Target, tail assembly chaperone: MIKAVLKDYALAEVDESGDIVSVPEKTFIQPFVTARYTYRALEIHADATDEEFGKTERDVMDEMMTLVLDIFKGQFTFDDILDGVQSDELFDWLRDIMDQVMVKDKKKAQLKKKAEAAQK

Starting minibinder: MTEVRRNEEMLRGIRRIRRAFARAIESGKIDGGEHDLLRAIIEVVDDMIAATKVALRRAEARS

Predicted starting complex, target first:
Amino acid sequence: MIKAVLKDYALAEVDESGDIVSVPEKTFIQPFVTARYTYRALEIHADATDEEFGKTERDVMDEMMTLVLDIFKGQFTFDDILDGVQSDELFDWLRDIMDQVMVKDKKKAQLKKKAEAAQK
Amino acid sequence: MTEVRRNEEMLRGIRRIRRAFARAIESGKIDGGEHDLLRAIIEVVDDMIAATKVALRRAEARS
């Protein structure tokens, strides 16, 4: 099962000072991960990891965007991603979905807990 | 594209992917948390290699 969360800034609540107080979120679910999607995610990650391929960060991000849109089968659009994810969070947002495709949710959660404990 | 050729190409691609991840781990440039995640990813890759080998043998038996 794969989850993606997008914010809807058009419906954001602002206070009297003009500061954003809350932003509604919408959760999208893909219950099935096929081997084709796992393979594509692995290729993109390998290309990003292996310096021999020479892909730019832009190229990798474009491939991630395409894959995420394909996985969710039109539940949201390219514009929905660009409007629902802050610019400095886009790569991490895409990477989180990619990691869900490559590694089972339970194992990924255990590895994240382990990494956080080791760092702090 | 025959079933045999498709599985041979898949196996070649997956093995290339495994080699890239193995090189990254061996480089020593990956920190401890990312290292553990990449090892978990390699387990998935090894499962896919095994499944593709089975599919290839079955395709060969049918050709």
């Amino acid at each position: 099962m794969i989850k993606a969360v997008l914010k809807d800034y058009a419906l954001a609540e602002v206070d009297e000072s003009g500061d954003i107080v809350s932003v509604p979120e919408k959760t999208f679910i893909q219950p099935f991960v096929t081997a084709r999607y796992t393979y594509r995610a692995l290729e993109i990650h390998a290309d990003a990891t292996d310096e021999e391929f020479g892909k730019t960060e832009r190229d990798v991000m474009d491939e991630m965007m395409t894959l995420v849109l394909d996985i969710f089968k039109g539940q949201f659009t390219f514009d929905d991603i660009l409007d629902g994810v802050q610019s400095d969070e886009l790569f991490d947002w895409l990477r989180d979905i990619m990691d869900q495709v490559m590694v089972k949710d339970k194992k990924k959660a255990q590895l994240k807990k382990k990494a956080e404990a080791a760092q702090k | 594209m025959t079933e045999v050729r498709r599985n041979e190409e898949m196996l070649r691609g997956i093995r290339r992917i495994r080699r890239a991840f193995a090189r990254a781990i061996e480089s020593g440039k990956i920190d401890g948390g990312e290292h553990d995640l990449l090892r978990a990813i390699i387990e998935v890759v090894d499962d896919m290699i095994a499944a593709t080998k089975v599919a290839l043998r079955r395709a060969e038996a049918r050709s």

All structures and binding effects here are computational predictions, not measurements.

## Position 23

Problem: What does p.Arg23Tyr do in the binder's first helix?

Solution: Predicted binding is weaker, so the start remains the working design. Arg23 forms a salt bridge with target Asp50, whereas the mutant cannot be placed reliably. A bulky, neutral ring may suit this acidic loop poorly.

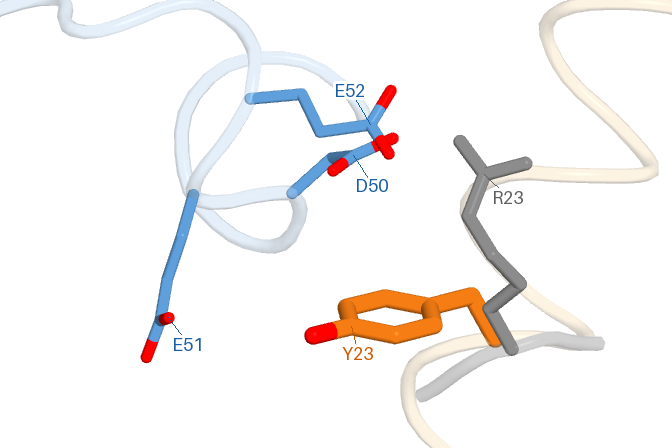
The p.Arg23Tyr mutant is laid onto the earlier pose, with the old side chain gray, the new one orange, and target Asp50, Glu51 and Glu52 blue. The close-ups each come from a single predicted structure, whose polar contacts are dashed; the text follows the consensus of the predictions, so the two can differ.

## Position 48

Problem: How does p.Met48Ser, in the second helix, fare?

Solution: It underperforms in silico and is dropped. Met48 rests against target Tyr39 and Leu42, while the mutant's placement is uncertain. Serine is probably too short and polar to cover this hydrophobic patch.

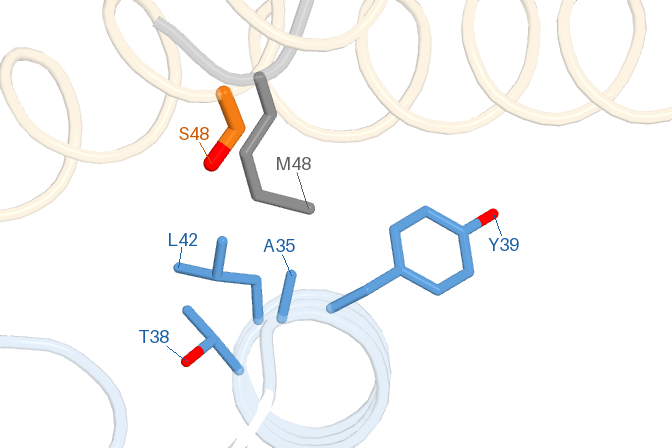
Here p.Met48Ser appears with target Ala35, Thr38, Tyr39 and Leu42.

## Position 14

Problem: What follows from p.Ile14Leu, an exchange of isomers in the first helix?

Solution: Predicted binding is much stronger, and this becomes the working design. Both isomers lie against target Tyr39. Elsewhere, binder Met48 gains contact with target Thr38, and binder Glu43 loses its salt bridge to target Lys107. Leucine's greater helix propensity may help, but the contacts do not explain so large a gain.

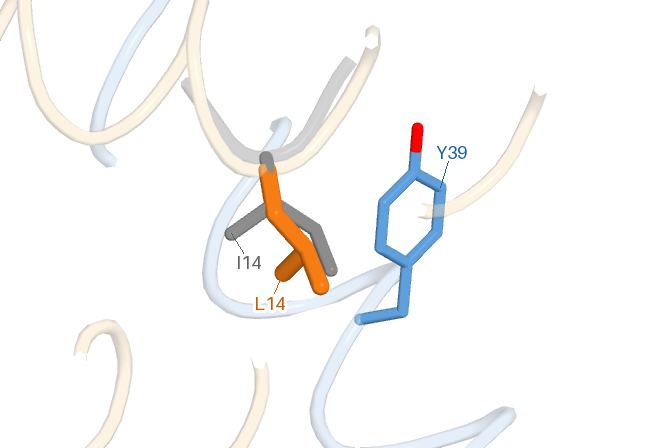
The p.Ile14Leu site is shown beside target Tyr39.

## Position 41

Problem: What about the same exchange in the second helix, p.Ile41Leu?

Solution: It is predicted to improve binding and is kept. Isoleucine touches target Met102 and Val103; leucine keeps Met102 and trades Val103 for Leu42 and His45. Binder Glu34 also gains a hydrogen bond to target His45. Branching farther from the backbone seems to let this side chain span two target helices.

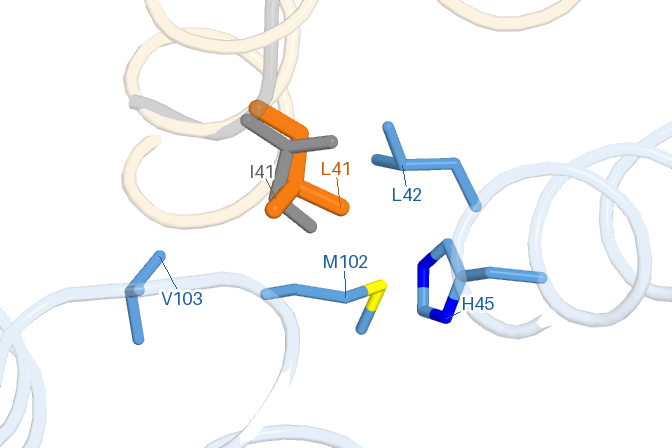
Target Leu42, His45, Met102 and Val103 are drawn around p.Ile41Leu.

## Position 34

Problem: How does p.Glu34Asn, in the second helix, affect the complex?

Solution: It is predicted to destabilize the complex, so Glu34 stays. Glutamate hydrogen-bonds to target His45 and pairs with target Arg95, while asparagine only grazes Arg95. It probably lacks the necessary reach and charge.

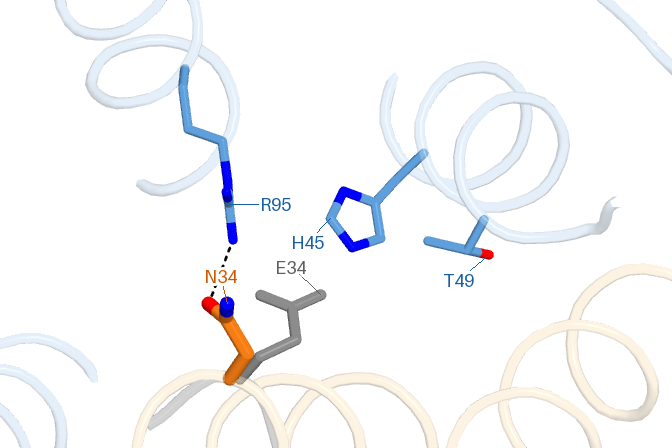
The view shows p.Glu34Asn with target His45, Thr49 and Arg95.

## Position 36

Problem: What happens when p.Asp36Ile replaces a charge in the second helix with hydrocarbon?

Solution: Predicted binding is essentially unchanged, and Asp36 stays. Either residue leans on target Lys114, suggesting that this contact depends little on charge.

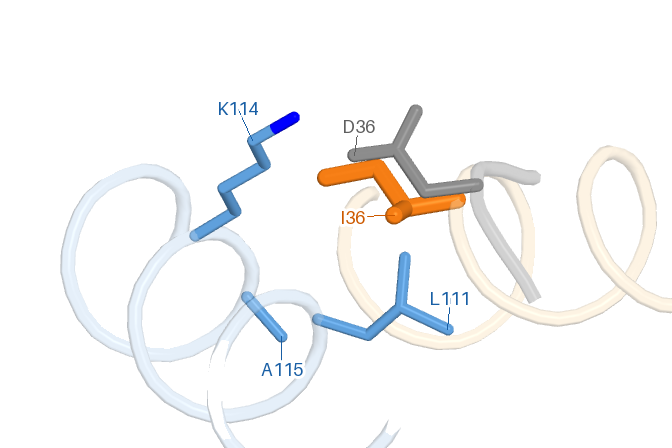
Here p.Asp36Ile appears with target Leu111, Lys114 and Ala115.

## Positions 16 and 37

Problem: What do p.Arg16Lys and p.Leu37Pro, one in each helix, do together?

Solution: They are predicted to impair binding severely, and neither is kept. Residue 16 exchanges salt bridges to target Glu43 and Asp47 for contact with target Phe53. Leu37 brushes several target residues, whereas proline settles against target Leu111. Binder Glu34 also loses its polar links. Proline may distort the helix, but the two effects cannot be separated.

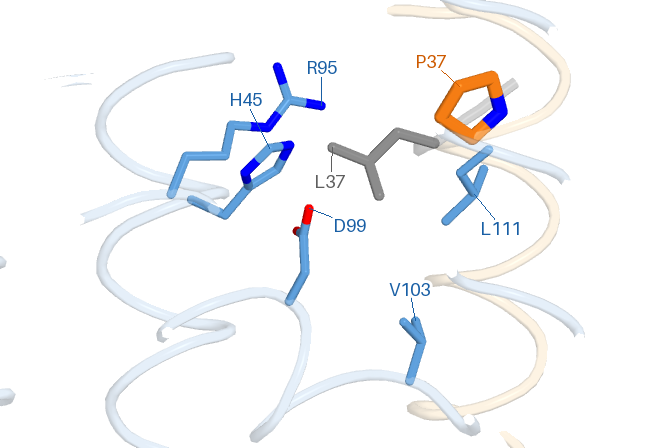
The p.Leu37Pro site is shown with target His45, Arg95, Asp99, Val103 and Leu111.

## Position 13

Problem: What comes of adding a side chain to the first helix with p.Gly13Ile?

Solution: Predicted binding is far weaker, so glycine stays. Gly13 only skims target Tyr39, while isoleucine presses against target Glu43. Binder Ile17 loses contact with target Tyr39, although binder Met48 gains target Leu42. A rigid, branched hydrocarbon beside a carboxylate may disturb the neighbouring packing.

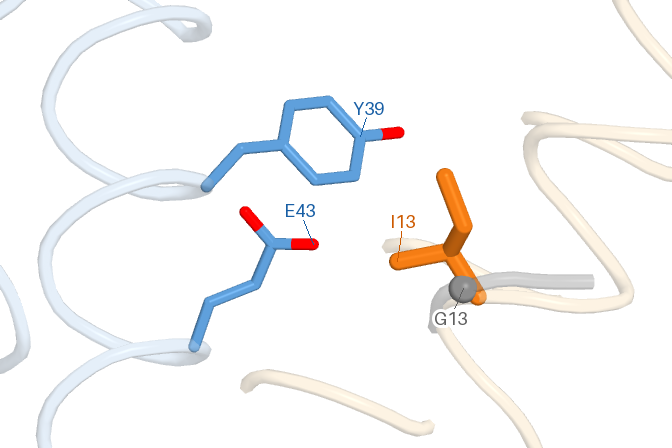
Target Tyr39 and Glu43 are drawn beside p.Gly13Ile.

## Position 21

Problem: How does p.Phe21Leu, in the first helix, compare with the working design?

Solution: It greatly underperforms in silico and is set aside. The ring covers target Leu42, His45 and Ala46, but leucine reaches only Ala46. Binder Glu34 also loses its hydrogen bond to target His45. The broad aromatic face probably fills this site more completely.

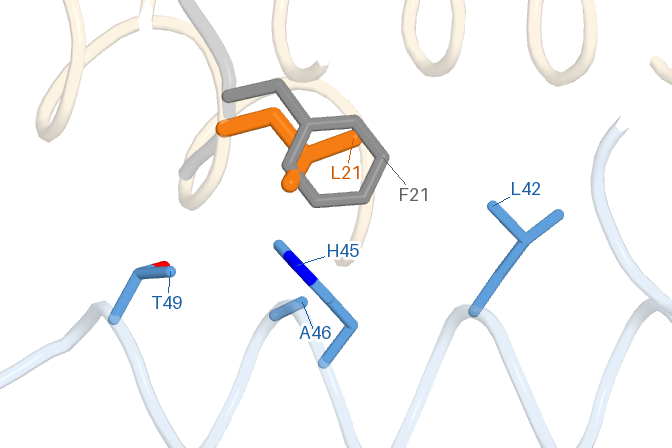
The view shows p.Phe21Leu with target Leu42, His45, Ala46 and Thr49.

## Positions 5 and 20

Problem: What results from combining p.Arg5Glu and p.Ala20Val in the first helix?

Solution: The pair is predicted to stabilize the complex, and both join the working design. Residue 5 has no lasting target contact in either form. Ala20 touches target Ala46, and valine adds Thr49 and Asp50. Binder Arg16 replaces Arg23 as the salt-bridge partner of target Asp50. Fuller packing is a plausible cause, though neither mutation is tested alone.

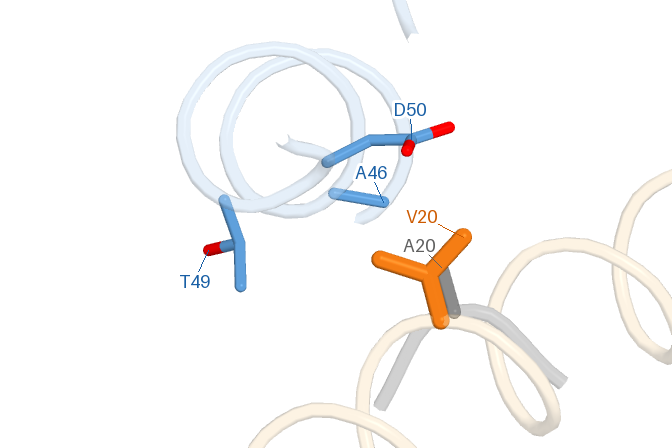
Here p.Ala20Val appears with target Ala46, Thr49 and Asp50.

## Position 13 again

Problem: What does the charged side chain of p.Gly13Arg bring?

Solution: Predicted binding is about the same, and glycine is retained. Arginine turns a glancing contact with target Tyr39 into packing and pairs with target Glu43, while binder Arg16 gains target Phe53. A large, flexible residue apparently fits, but the cost of ordering it may offset its contacts.

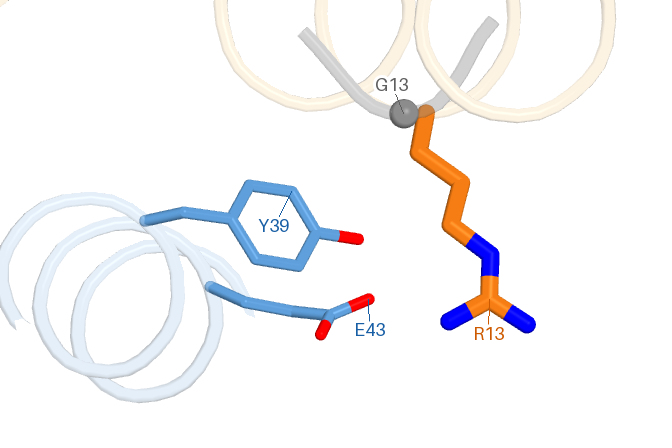
The p.Gly13Arg site is shown with target Tyr39 and Glu43.

## Positions 14 and 45

Problem: How does p.Leu14Met fare alongside p.Val45Arg, a mutation in the second helix?

Solution: Predicted binding is much weaker, and both are dropped. Leu14 and Val45 rest on target Tyr39 and Leu42, respectively, but the mutant yields no dependable arrangement. Burying a charge against Leu42 could be costly, though methionine may contribute too.

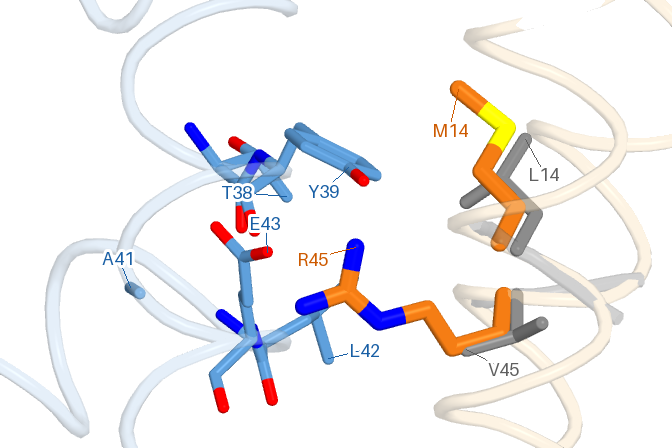
The p.Leu14Met and p.Val45Arg mutations are overlaid on the earlier pose near target Thr38, Tyr39, Ala41, Leu42 and Glu43.

## Positions 20 and 34

Problem: What happens when p.Val20Thr and p.Glu34Tyr each introduce a hydroxyl?

Solution: The mutant underperforms markedly in silico and is not kept. Threonine retains target Ala46 and Asp50 but loses Thr49. Tyrosine lies against target His45 and hydrogen-bonds to it and Thr49, giving up the Arg95 salt bridge. Bridges from binder Arg16 to target Asp50 and binder Asp36 to target Lys114 also vanish. The lost charge pairs may outweigh the new contacts.

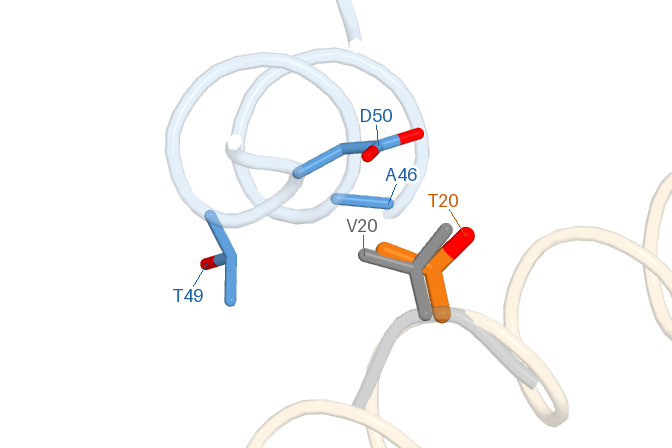
Target Ala46, Thr49 and Asp50 are drawn around p.Val20Thr.

## Positions 16 and 29

Problem: What is the effect of p.Arg16His with the loop mutation p.Lys29Leu?

Solution: They are predicted to destabilize the complex greatly, and both are discarded. Arg16 pairs with target Asp47 and Asp50, while Lys29 scarcely reaches target Glu51. The mutant has no clear binding mode. Histidine, shorter and mostly neutral, is the likelier cause, though it is not isolated.

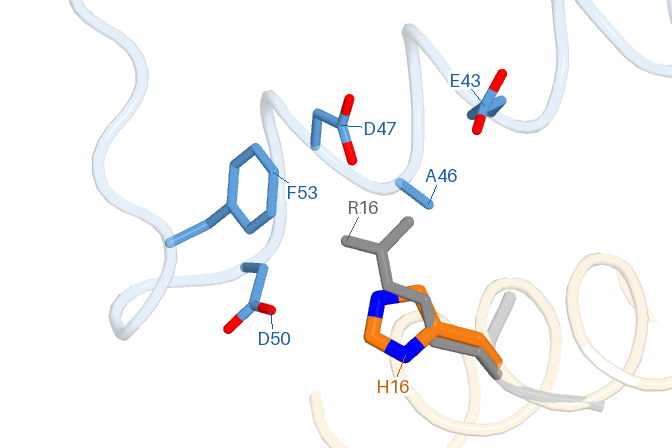
Overlaid on the earlier pose, p.Arg16His appears with target Glu43, Ala46, Asp47, Asp50 and Phe53.

## Position 21 again

Problem: How does the binder respond to p.Phe21Val?

Solution: Predicted binding is far weaker, so Phe21 stays. Packing against target Leu42, His45 and Ala46 dwindles to a faint touch on His45, and binder Glu34 again loses its hydrogen bond. Like leucine, valine seems too small to replace the ring.

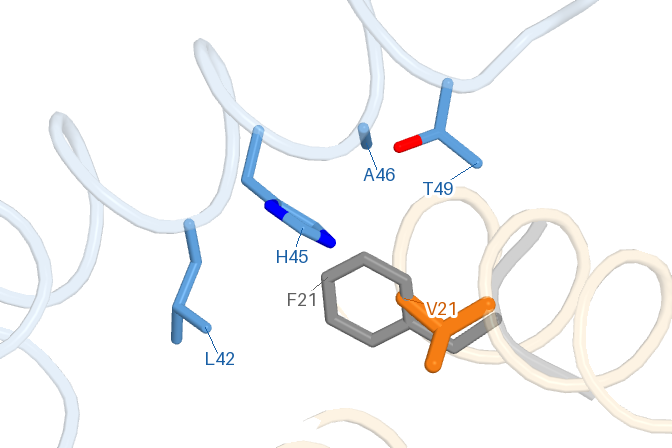
The view shows p.Phe21Val with target Leu42, His45, Ala46 and Thr49.

## Position 34 again

Problem: What does p.Glu34Tyr do by itself?

Solution: It is predicted to impair binding, and glutamate remains. Tyrosine again rests on target His45 and hydrogen-bonds to it and Thr49. Like asparagine, it forfeits the salt bridge to target Arg95, suggesting that charge matters. The earlier double mutant fares worse still, implying an added cost from p.Val20Thr.

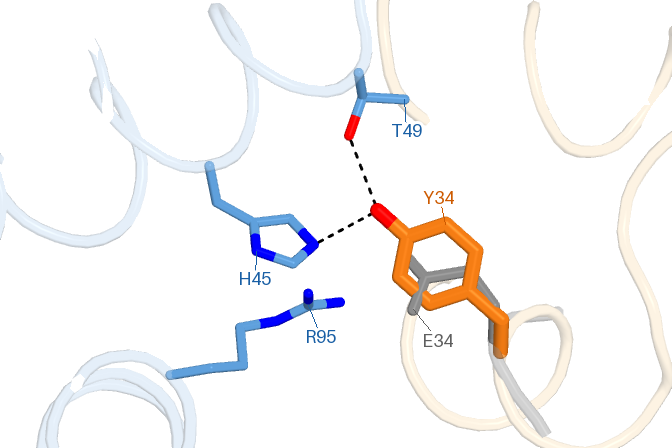
Here p.Glu34Tyr appears with target His45, Thr49 and Arg95.

## Positions 16 and 36

Problem: What follows from pairing p.Arg16Ile with p.Asp36Trp?

Solution: The mutant strongly underperforms in silico and is dropped. Its position on the target is unresolved. Neither new residue can form the old salt bridges, from Arg16 to target Asp47 and Asp50 or from Asp36 to target Lys114. The earlier tolerance of p.Asp36Ile points toward position 16, though tryptophan's bulk may also matter.

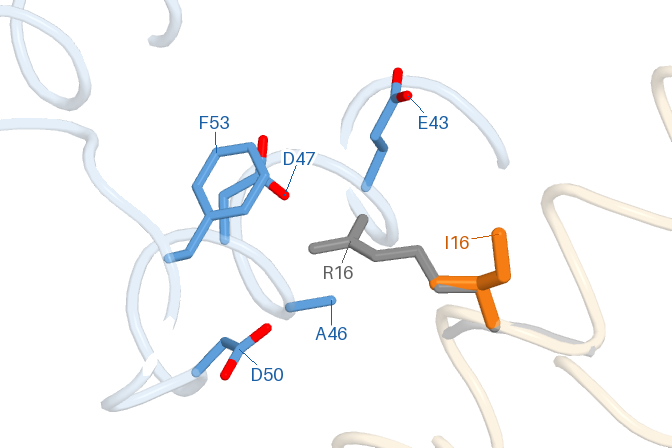
The p.Arg16Ile mutation is laid onto the earlier pose beside target Glu43, Ala46, Asp47, Asp50 and Phe53.

## Positions 16 and 41

Problem: How do p.Arg16Met and p.Leu41Ala act together?

Solution: They are predicted to impair binding sharply, leaving the working design unchanged. No trustworthy model of the complex emerges. Methionine lacks the charge that pairs with target Asp47 and Asp50, and alanine probably cannot span target Leu42, His45 and Met102 as leucine does. Either loss could be responsible.

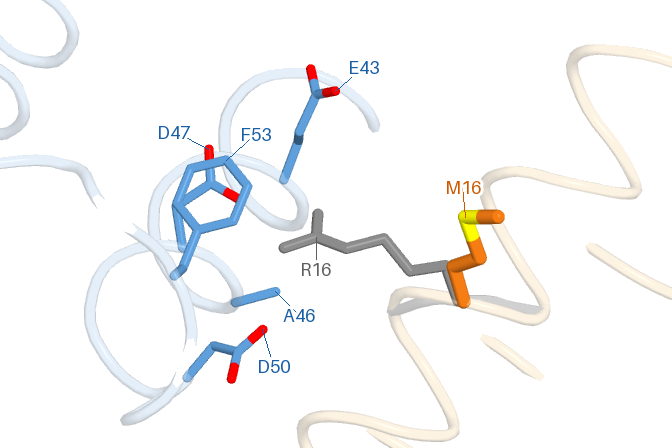
Target Glu43, Ala46, Asp47, Asp50 and Phe53 are drawn with p.Arg16Met overlaid on the earlier pose.

## The design and its target

The best design carries p.Arg5Glu, p.Ile14Leu, p.Ala20Val and p.Ile41Leu. It far outperforms the start in silico, with a confidently modelled interface.

Its sequence: MTEVERNEEMLRGLRRIRRVFARAIESGKIDGGEHDLLRALIEVVDDMIAATKVALRRAEARS

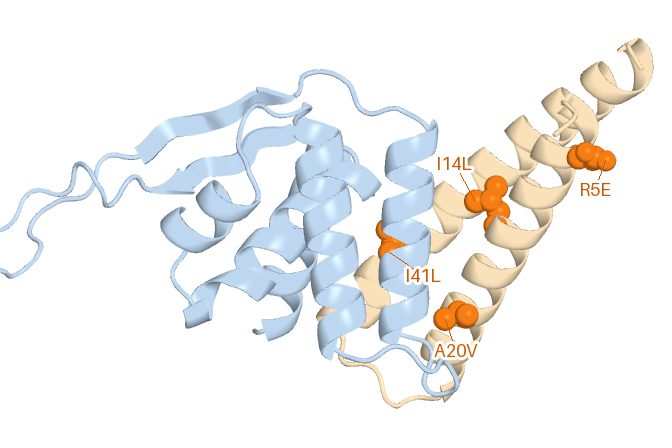
The whole complex shows the target in pale blue and the binder in pale orange, with side chains that differ from the start as orange spheres.

The predictions favor hydrophobic cover along the target helix bearing Tyr39, Leu42, His45 and Ala46. Binder Met10, Leu14, Ile17, Val20, Phe21, Leu41, Val45 and Met48 supply it, with leucine preferred over isoleucine at 14 and 41, a compact nonpolar residue at 20, an aromatic ring at 21 and a long hydrophobic chain at 48.

Around this core they favor complementary charges: binder Arg16 for target Asp47 and Asp50, and binder Glu34 for target Arg95 and His45. Binder position 36 tolerates isoleucine, and 13 accepts glycine or arginine. The predictions disfavor isoleucine at 13, tyrosine at 23, smaller residues at 21 or 48, and neutral ones at 34. Replacing Arg16, or placing proline at 37, alanine at 41 or arginine at 45, also looks unfavorable, though that evidence comes only from double mutants.